# Nanobody design against a Pyrobaculum FkbM methyltransferase domain protein

The target was a methyltransferase FkbM domain-containing protein from Pyrobaculum sp., possibly a single domain of it.

Target sequence: MEEYSVFRPGGRCGVKVRMYTLRTLVKESKVEEGSVLKMDCEGCEYEAVLNADPGDLAVFSQVIIEYHNGYREIKKRLEAAGFSTEIKPIRSVAIPMEKQGYVVARR

Starting nanobody, numbered sequentially along the chain: DVQLQESGGGLVQAGGSLRLSCAASGSISSFSLVGWWRQAPGKEREFVARIESDGSTKLADSVKGRFTISIDSAENTLALQMNRLKPEDTAVYYCFALRGTPYWGQGTQVTVSS

This is the structural model for those sequences.
Amino acid sequence: MEEYSVFRPGGRCGVKVRMYTLRTLVKESKVEEGSVLKMDCEGCEYEAVLNADPGDLAVFSQVIIEYHNGYREIKKRLEAAGFSTEIKPIRSVAIPMEKQGYVVARR
Amino acid sequence: DVQLQESGGGLVQAGGSLRLSCAASGSISSFSLVGWWRQAPGKEREFVARIESDGSTKLADSVKGRFTISIDSAENTLALQMNRLKPEDTAVYYCFALRGTPYWGQGTQVTVSS
């Protein structure tokens, strides 16, 4: 079960949602087209994103993934879904920058 | 309920051209996004091209300069013109439309022989 933050188009306040998959989130939560999806669940982002149907991802205008074990597969999957991506590493004394940060995907 | 039907797929030699069409049961102007994805054997479905309701378009880097996406409002169809085809373009091509929820066509096979 994953925890997502969903922001309406142009909105600044998010709603936290707990769902097993993105398919369930899109179908059952009546997500408004152009919403922003933010995912920050320390590992679940890989399963959620890598298993997502590209059509369900396309509902969102922006997807923000905080990665905790590298960004390359997340970036590749989001680009295959039609997003342009930017990598924003988090600087940390204890963790290499390639291991932690954000993937910001926009369409 | 939205129905999408692709046509125009087939076998073509490398360097050749094909034009895919997608007919929609509703007005194409009613969708926030229309486009094409493709899936080669053993690979994930990948983005090819889209048009959004504001008129903006995007093509995947692998097809830029070779493919063109367009809407024919008179025929109510989405088209993908594919030029200078390569063997790596071989895939099932899916029409996609977004209106509240995603809709997929059944797919049309494109095979590019060397």
């Amino acid at each position: 079960m994953e925890e997502y933050s969903v922001f309406r188009p142009g909105g600044r306040c998010g709603v936290k949602v707990r769902m097993y998959t993105l398919r369930t989130l899109v179908k059952e939560s009546k997500v408004e087209e152009g919403s922003v999806l933010k995912m920050d669940c320390e590992g679940c982002e890989y399963e959620a994103v890598l298993n997502a149907d590209p059509g369900d991802l396309a509902v969102f205008s922006q997807v923000i993934i905080e990665y905790h074990n590298g960004y390359r597969e997340i970036k590749k999957r989001l680009e295959a879904a039609g997003f342009s991506t930017e990598i924003k590493p988090i600087r940390s004394v204890a963790i290499p920058m390639e291991k932690q940060g954000y993937v910001v995907a926009r369409r | 309920d939205v129905q999408l039907q692709e046509s125009g797929g087939g076998l073509v030699q490398a360097g050749g051209s094909l034009r895919l069409s997608c007919a929609a049961s509703g007005s194409i102007s009613s969708f926030s996004l229309v486009g094409w994805w493709r899936q080669a054997p053993g690979k994930e479905r990948e983005f090819v091209a889209r048009i959004e309701s504001d008129g903006s378009t995007k093509l995947a880097d692998s097809v830029k300069g070779r493919f063109t996406i367009s809407i024919d409002s008179a025929e109510n169809t989405l088209a993908l013109q594919m030029n200078r085809l390569k063997p790596e373009d071989t895939a099932v091509y899916y029409c996609f439309a977004l209106r509240g929820t995603p809709y997929w066509g059944q797919g049309t096979q494109v095979t590019v022989s060397s």

The effect of each sequence change was inferred from a model, so structures and outcomes alike were computed, not measured.

## 1. R99->Y

The CDR3 replacement R99->Y left predicted binding about the same. Arginine had only grazed target E33, and tyrosine did likewise, so the positive charge appeared to contribute little. Binder P102 picked up a contact with target V59, but the starting design remained the current lead.

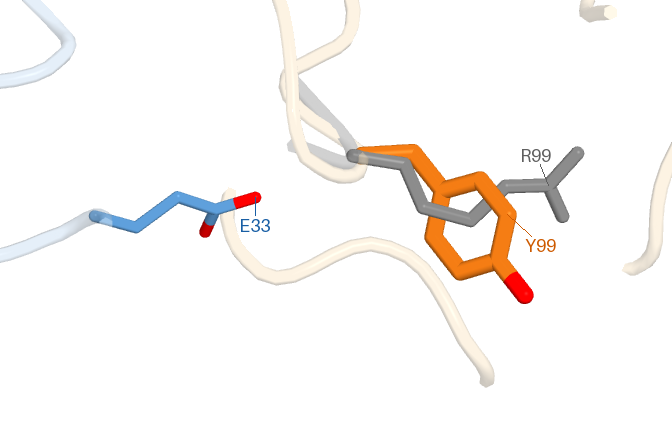
R99->Y is shown near target E33, with the old side chain gray, the new one orange and target residues blue. Throughout, dashed lines are the polar contacts of just the one model drawn; the text goes by what most predictions agree on, which may be fewer bonds.

## 2. E52->L/F96->Y

Together, E52->L in CDR2 and F96->Y in CDR3 were predicted to be harmless, though no improvement. Leucine gave up the salt bridge to target R107, and binder R50 lost its contacts with target G82 and R107. Tyrosine stopped packing against target A58 but added a hydrogen bond to the target G55 backbone. Neither replacement was kept.

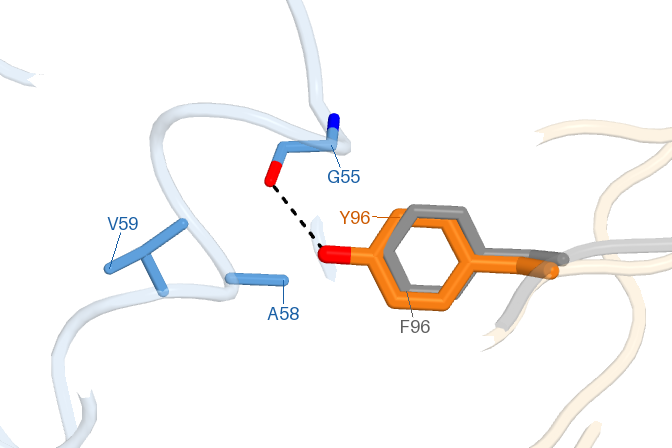
F96->Y is shown with target G55, A58 and V59.

## 3. D54->S/P102->A

The variant with D54->S in CDR2 and P102->A in CDR3 ranked below the current lead. Binder position 54 had no stable target contact in either form, and alanine still rested on target G55 as proline had. Framework R45 lost its packing against target P54. Removing proline may have loosened CDR3, but the two replacements could not be separated.

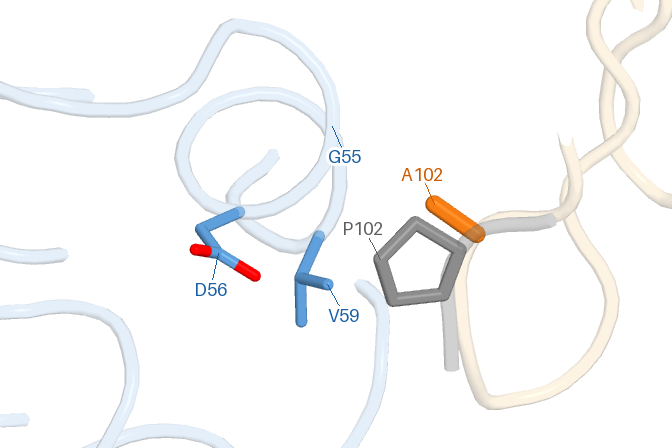
P102->A is shown with target G55, D56 and V59.

## 4. L33->V/E52->A

With L33->V in CDR1 and E52->A in CDR2, predicted binding was far weaker. The model could no longer place the nanobody reliably. Both original residues had engaged target R107, leucine by packing and glutamate through a salt bridge. Shortening both at once plausibly removed too much support around that arginine.

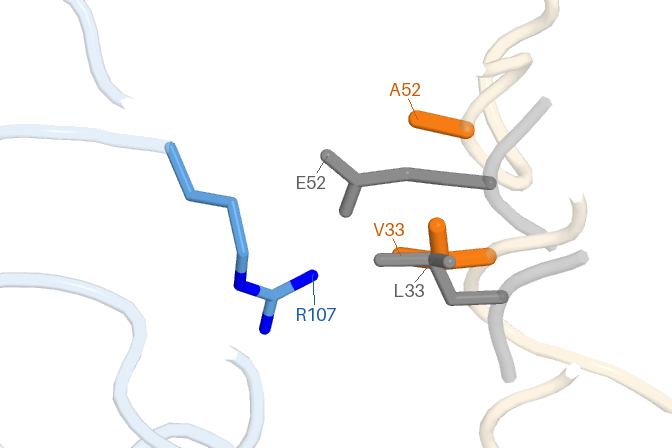
L33->V/E52->A is shown with target R107.

## 5. E52->Y

E52->Y was predicted to be harmful. The salt bridge to target R107 gave way to a glancing contact, so the aromatic ring evidently found no useful stacking against the arginine. A new contact between binder P102 and target V26 did not compensate.

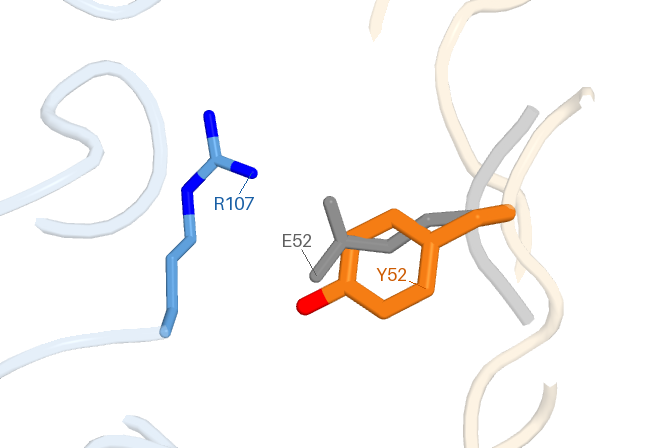
E52->Y is shown with target R107.

## 6. E52->T

E52->T scored below the current lead. The short threonine made no lasting target contact, and binder R50 lost its hold on target G82 and R107. Variant 2, however, had lost the same salt bridge and R50 contacts without a penalty. The contacts therefore did not fully explain why leucine, alongside Y96, had fared better than threonine.

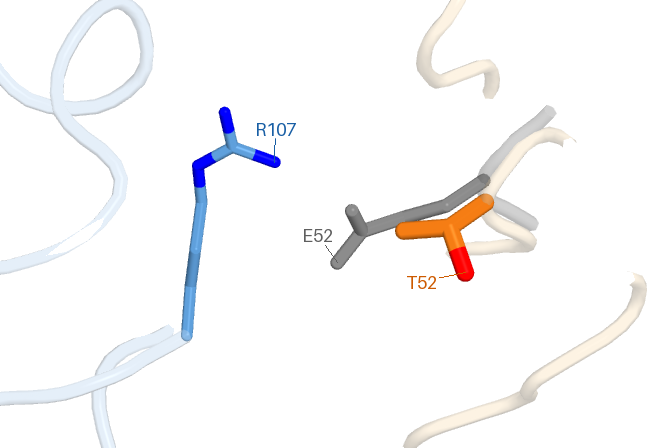
E52->T is shown with target R107.

## 7. S32->N/G100->D

Combining S32->N in CDR1 with G100->D in CDR3 gave a variant predicted to bind much worse. No dependable binding mode emerged. Both original residues had formed hydrogen bonds to target E33, glycine through its backbone. Aspartate may have been repelled by that glutamate, or asparagine may have fitted poorly, and either could have been responsible.

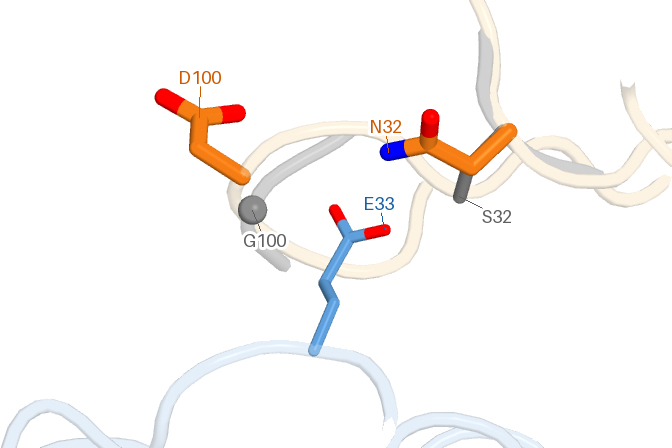
S32->N/G100->D is shown near target E33, with the variant laid onto the earlier design's pose.

## 8. R50->K

The CDR2 replacement R50->K ranked lower. Lysine preserved the hydrogen bond to the target G82 backbone but did not pack against target R107, although binder F47 gained packing on target A80. Positive charge alone thus seemed insufficient, and arginine's broad, flat guanidinium group may have suited the site better.

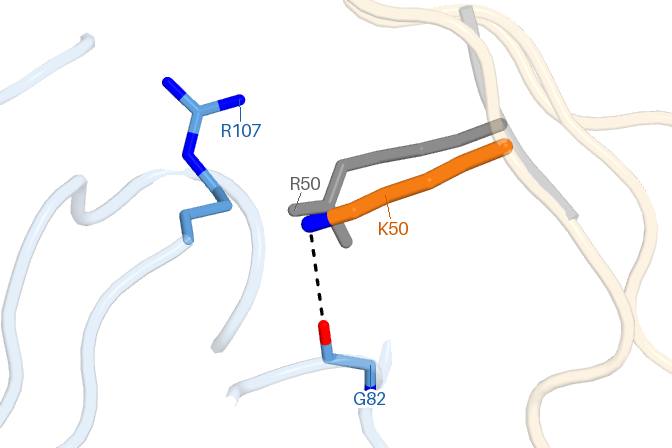
R50->K is shown with target G82 and R107.

## 9. G100->Y

Predicted binding was weaker with G100->Y. The backbone hydrogen bond to target E33 survived, and the ring added no contacts, so the interface offered no direct explanation. Glycine may have allowed a CDR3 conformation that was less comfortable for a residue with a side chain.

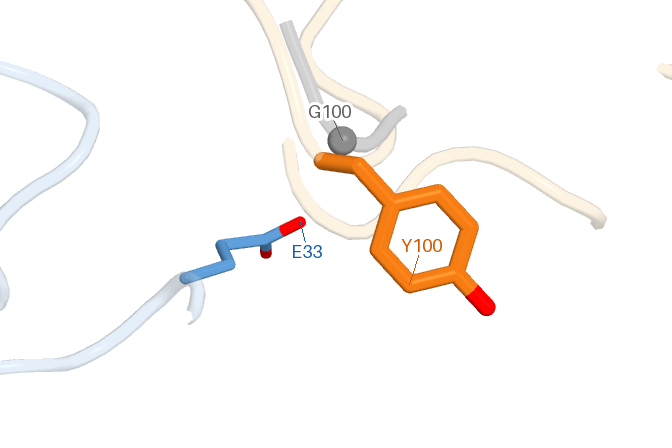
G100->Y is shown with target E33.

## 10. F96->Y

On its own, F96->Y ranked level with the current lead and was not kept. Tyrosine again packed on target G55 and hydrogen-bonded to its backbone while losing target A58. Binder P102 gained target V59, and binder W104 lost target P54, so gains and losses appeared to cancel. By comparison with variant 2, E52->L had cost little in this background.

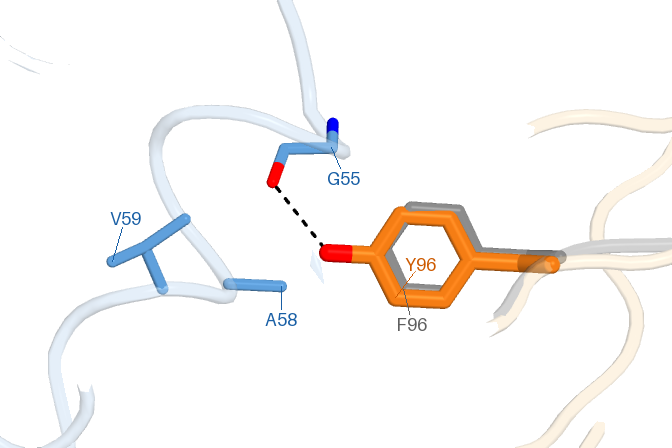
F96->Y is shown with target G55, A58 and V59.

## 11. F96->H

F96->H scored far below the current lead. The predicted placement of the nanobody became uncertain. Phenylalanine had covered target G55 and A58, a helical patch with little side-chain bulk or polarity. Histidine's smaller, more polar ring was probably a poor match there, whereas tyrosine had retained a large hydrophobic face.

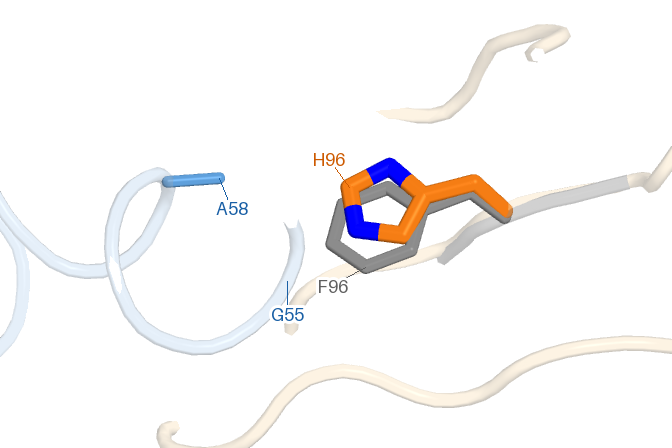
F96->H is shown with target G55 and A58, with the variant laid onto the earlier design's pose.

## 12. R50->W

R50->W was predicted to be severely harmful. The model found no convincing arrangement for the complex. Arginine had reached the target G82 backbone while lying against target R107, and a bulky, rigid indole probably could not do both. Together with the lysine result, this suggested a requirement for arginine's particular shape and hydrogen bonding.

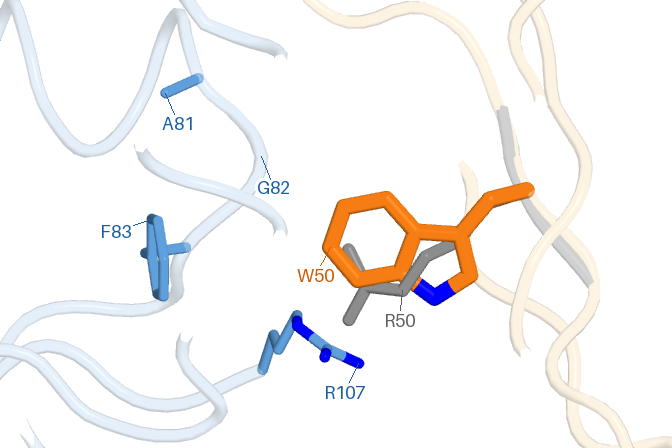
R50->W is shown with target A81, G82, F83 and R107, with the variant laid onto the earlier design's pose.

## 13. L98->I/T101->P

The CDR3 pair L98->I/T101->P was predicted to bind worse than the current lead. Leucine had packed against target E33 and V59, whereas isoleucine lay against target A58 and V59. Binder position 101 made no persistent contact before or after, and binder W104 lost its packing on target P54. Proline could have distorted the loop, but this variant did not show which replacement was costly.

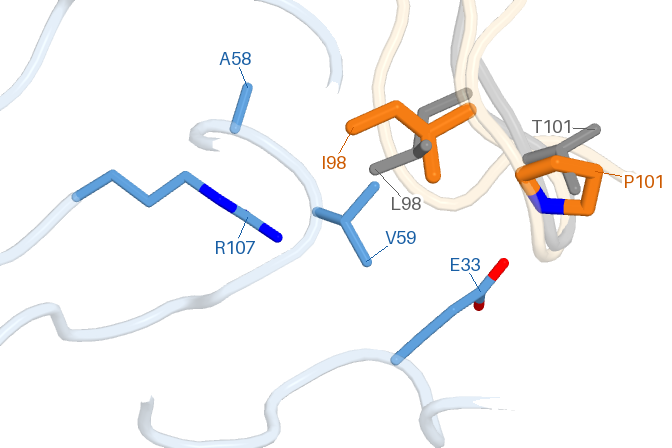
L98->I/T101->P is shown with target E33, A58, V59 and R107.

## 14. K58->H/F96->L

With K58->H in CDR2 and F96->L in CDR3, predicted binding was stronger, and this variant became the current lead. Histidine gave up lysine's hydrogen bond to target S84, and leucine packed on target G55 without reaching target A58. Binder W37 also lost target A81, and binder R50 lost its packing on target R107.

These losses did not explain the gain. Leucine may have fitted the helix more comfortably while keeping the position hydrophobic, but neither replacement was tested alone.

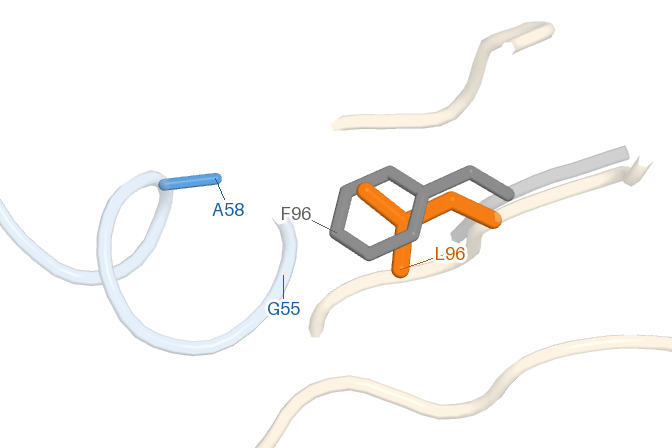
F96->L is shown with target G55 and A58.

## 15. L33->A

L33->A ranked far below the current lead. The nanobody no longer had a well-defined position on the target. Leucine had packed against target R107, and alanine was presumably too short to do so. This single replacement supported a need for bulk at binder position 33 and suggested that valine had contributed to the drop in variant 4.

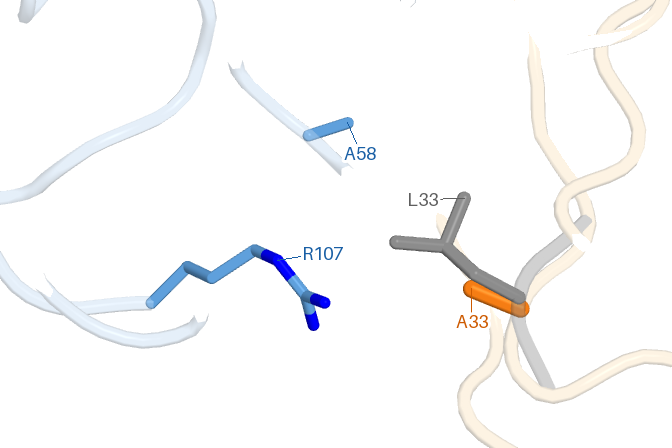
L33->A is shown with target A58 and R107, with the variant laid onto the earlier design's pose.

## 16. L98->I

L98->I was predicted to be helpful and joined H58 and L96 in the current lead. Its packing moved from target E33 and V59 to target A58 and V59, a more uniformly nonpolar surface. Binder W37 regained target A81, binder R50 regained target R107, and binder T101 reached target V26, although binder G100 lost its backbone hydrogen bond to target E33.

Isoleucine may have filled space on target A58 left by F96->L. The result cast suspicion on proline in variant 13, but the different backgrounds left that unproven.

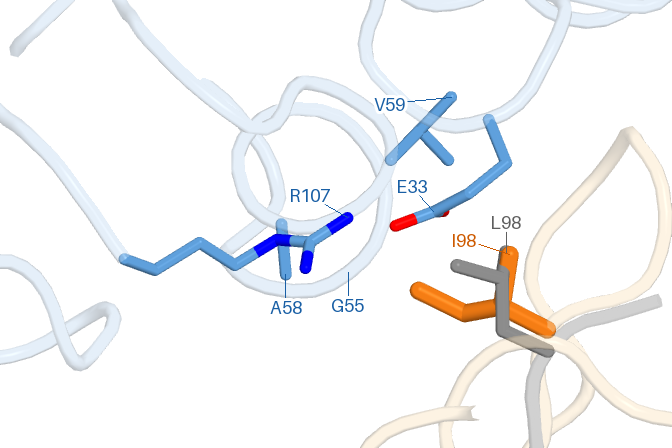
L98->I is shown with target E33, G55, A58, V59 and R107.

## 17. G100->I/T101->E

The CDR3 variant G100->I/T101->E scored far below the current lead. The nanobody shifted on the target, and neither new residue held a consistent contact. Glycine had skimmed target V26, V31 and V59, while threonine had packed on target V26. A branched side chain in place of glycine, or a charge beside those valines, could have disrupted the fit.

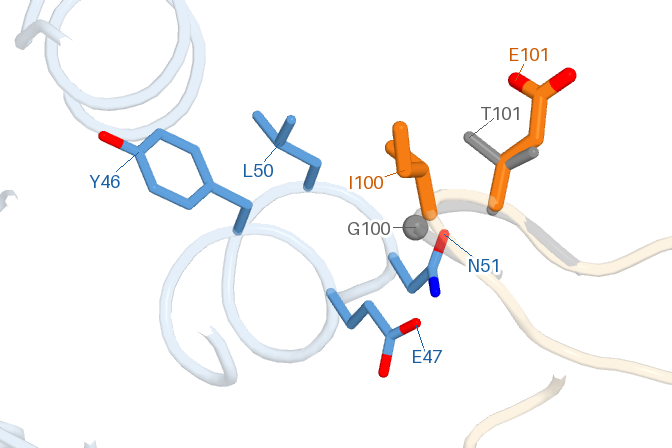
G100->I/T101->E is shown with target Y46, E47, L50 and N51, with the old binder laid onto the new pose.

## The resulting design

Variant 16 was the best overall, carrying K58->H/F96->L/L98->I. It ranked above the starting nanobody, and its interface was predicted with confidence.

Final sequence: DVQLQESGGGLVQAGGSLRLSCAASGSISSFSLVGWWRQAPGKEREFVARIESDGSTHLADSVKGRFTISIDSAENTLALQMNRLKPEDTAVYYCLAIRGTPYWGQGTQVTVSS

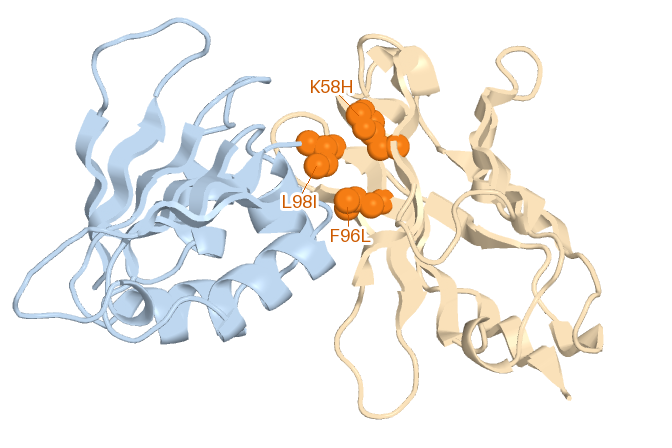
The whole final complex is shown with the target pale blue, the binder pale orange and side chains that differ from the start as orange spheres.

## What the predictions favored

The predictions favored hydrophobic cover over the target's helical P54, G55, A58 and V59. Binder L96 and I98 supplied it in the best design, with P102 lying across target R23, G55, D56 and V59. Phenylalanine and tyrosine were also tolerated at binder position 96, but histidine was strongly disfavored.

Around target G82 and R107, the model favored binder L33 for packing and R50 for packing and a hydrogen bond to the target backbone. Shrinking L33 or exchanging R50 for lysine or tryptophan weakened predicted binding. Binder E52 supplied a salt bridge and was preferred to tyrosine or threonine, though leucine was tolerated alongside Y96.

Binder G100 was best left alone, since every variant that replaced it ranked lower. Changes to binder S32, T101 and P102 also accompanied lower rankings, but only in pairs. Binder position 99 accepted tyrosine, and the hydrogen bond from binder K58 to target S84 appeared dispensable.

The framework completed the modelled interface. Binder W37, R45 and W104 packed on target P54, W104 hydrogen-bonded to target D53, F47 made a backbone hydrogen bond with target A80, and E44 formed a salt bridge with target R77. None of these residues was replaced, so their side-chain preferences remained untested.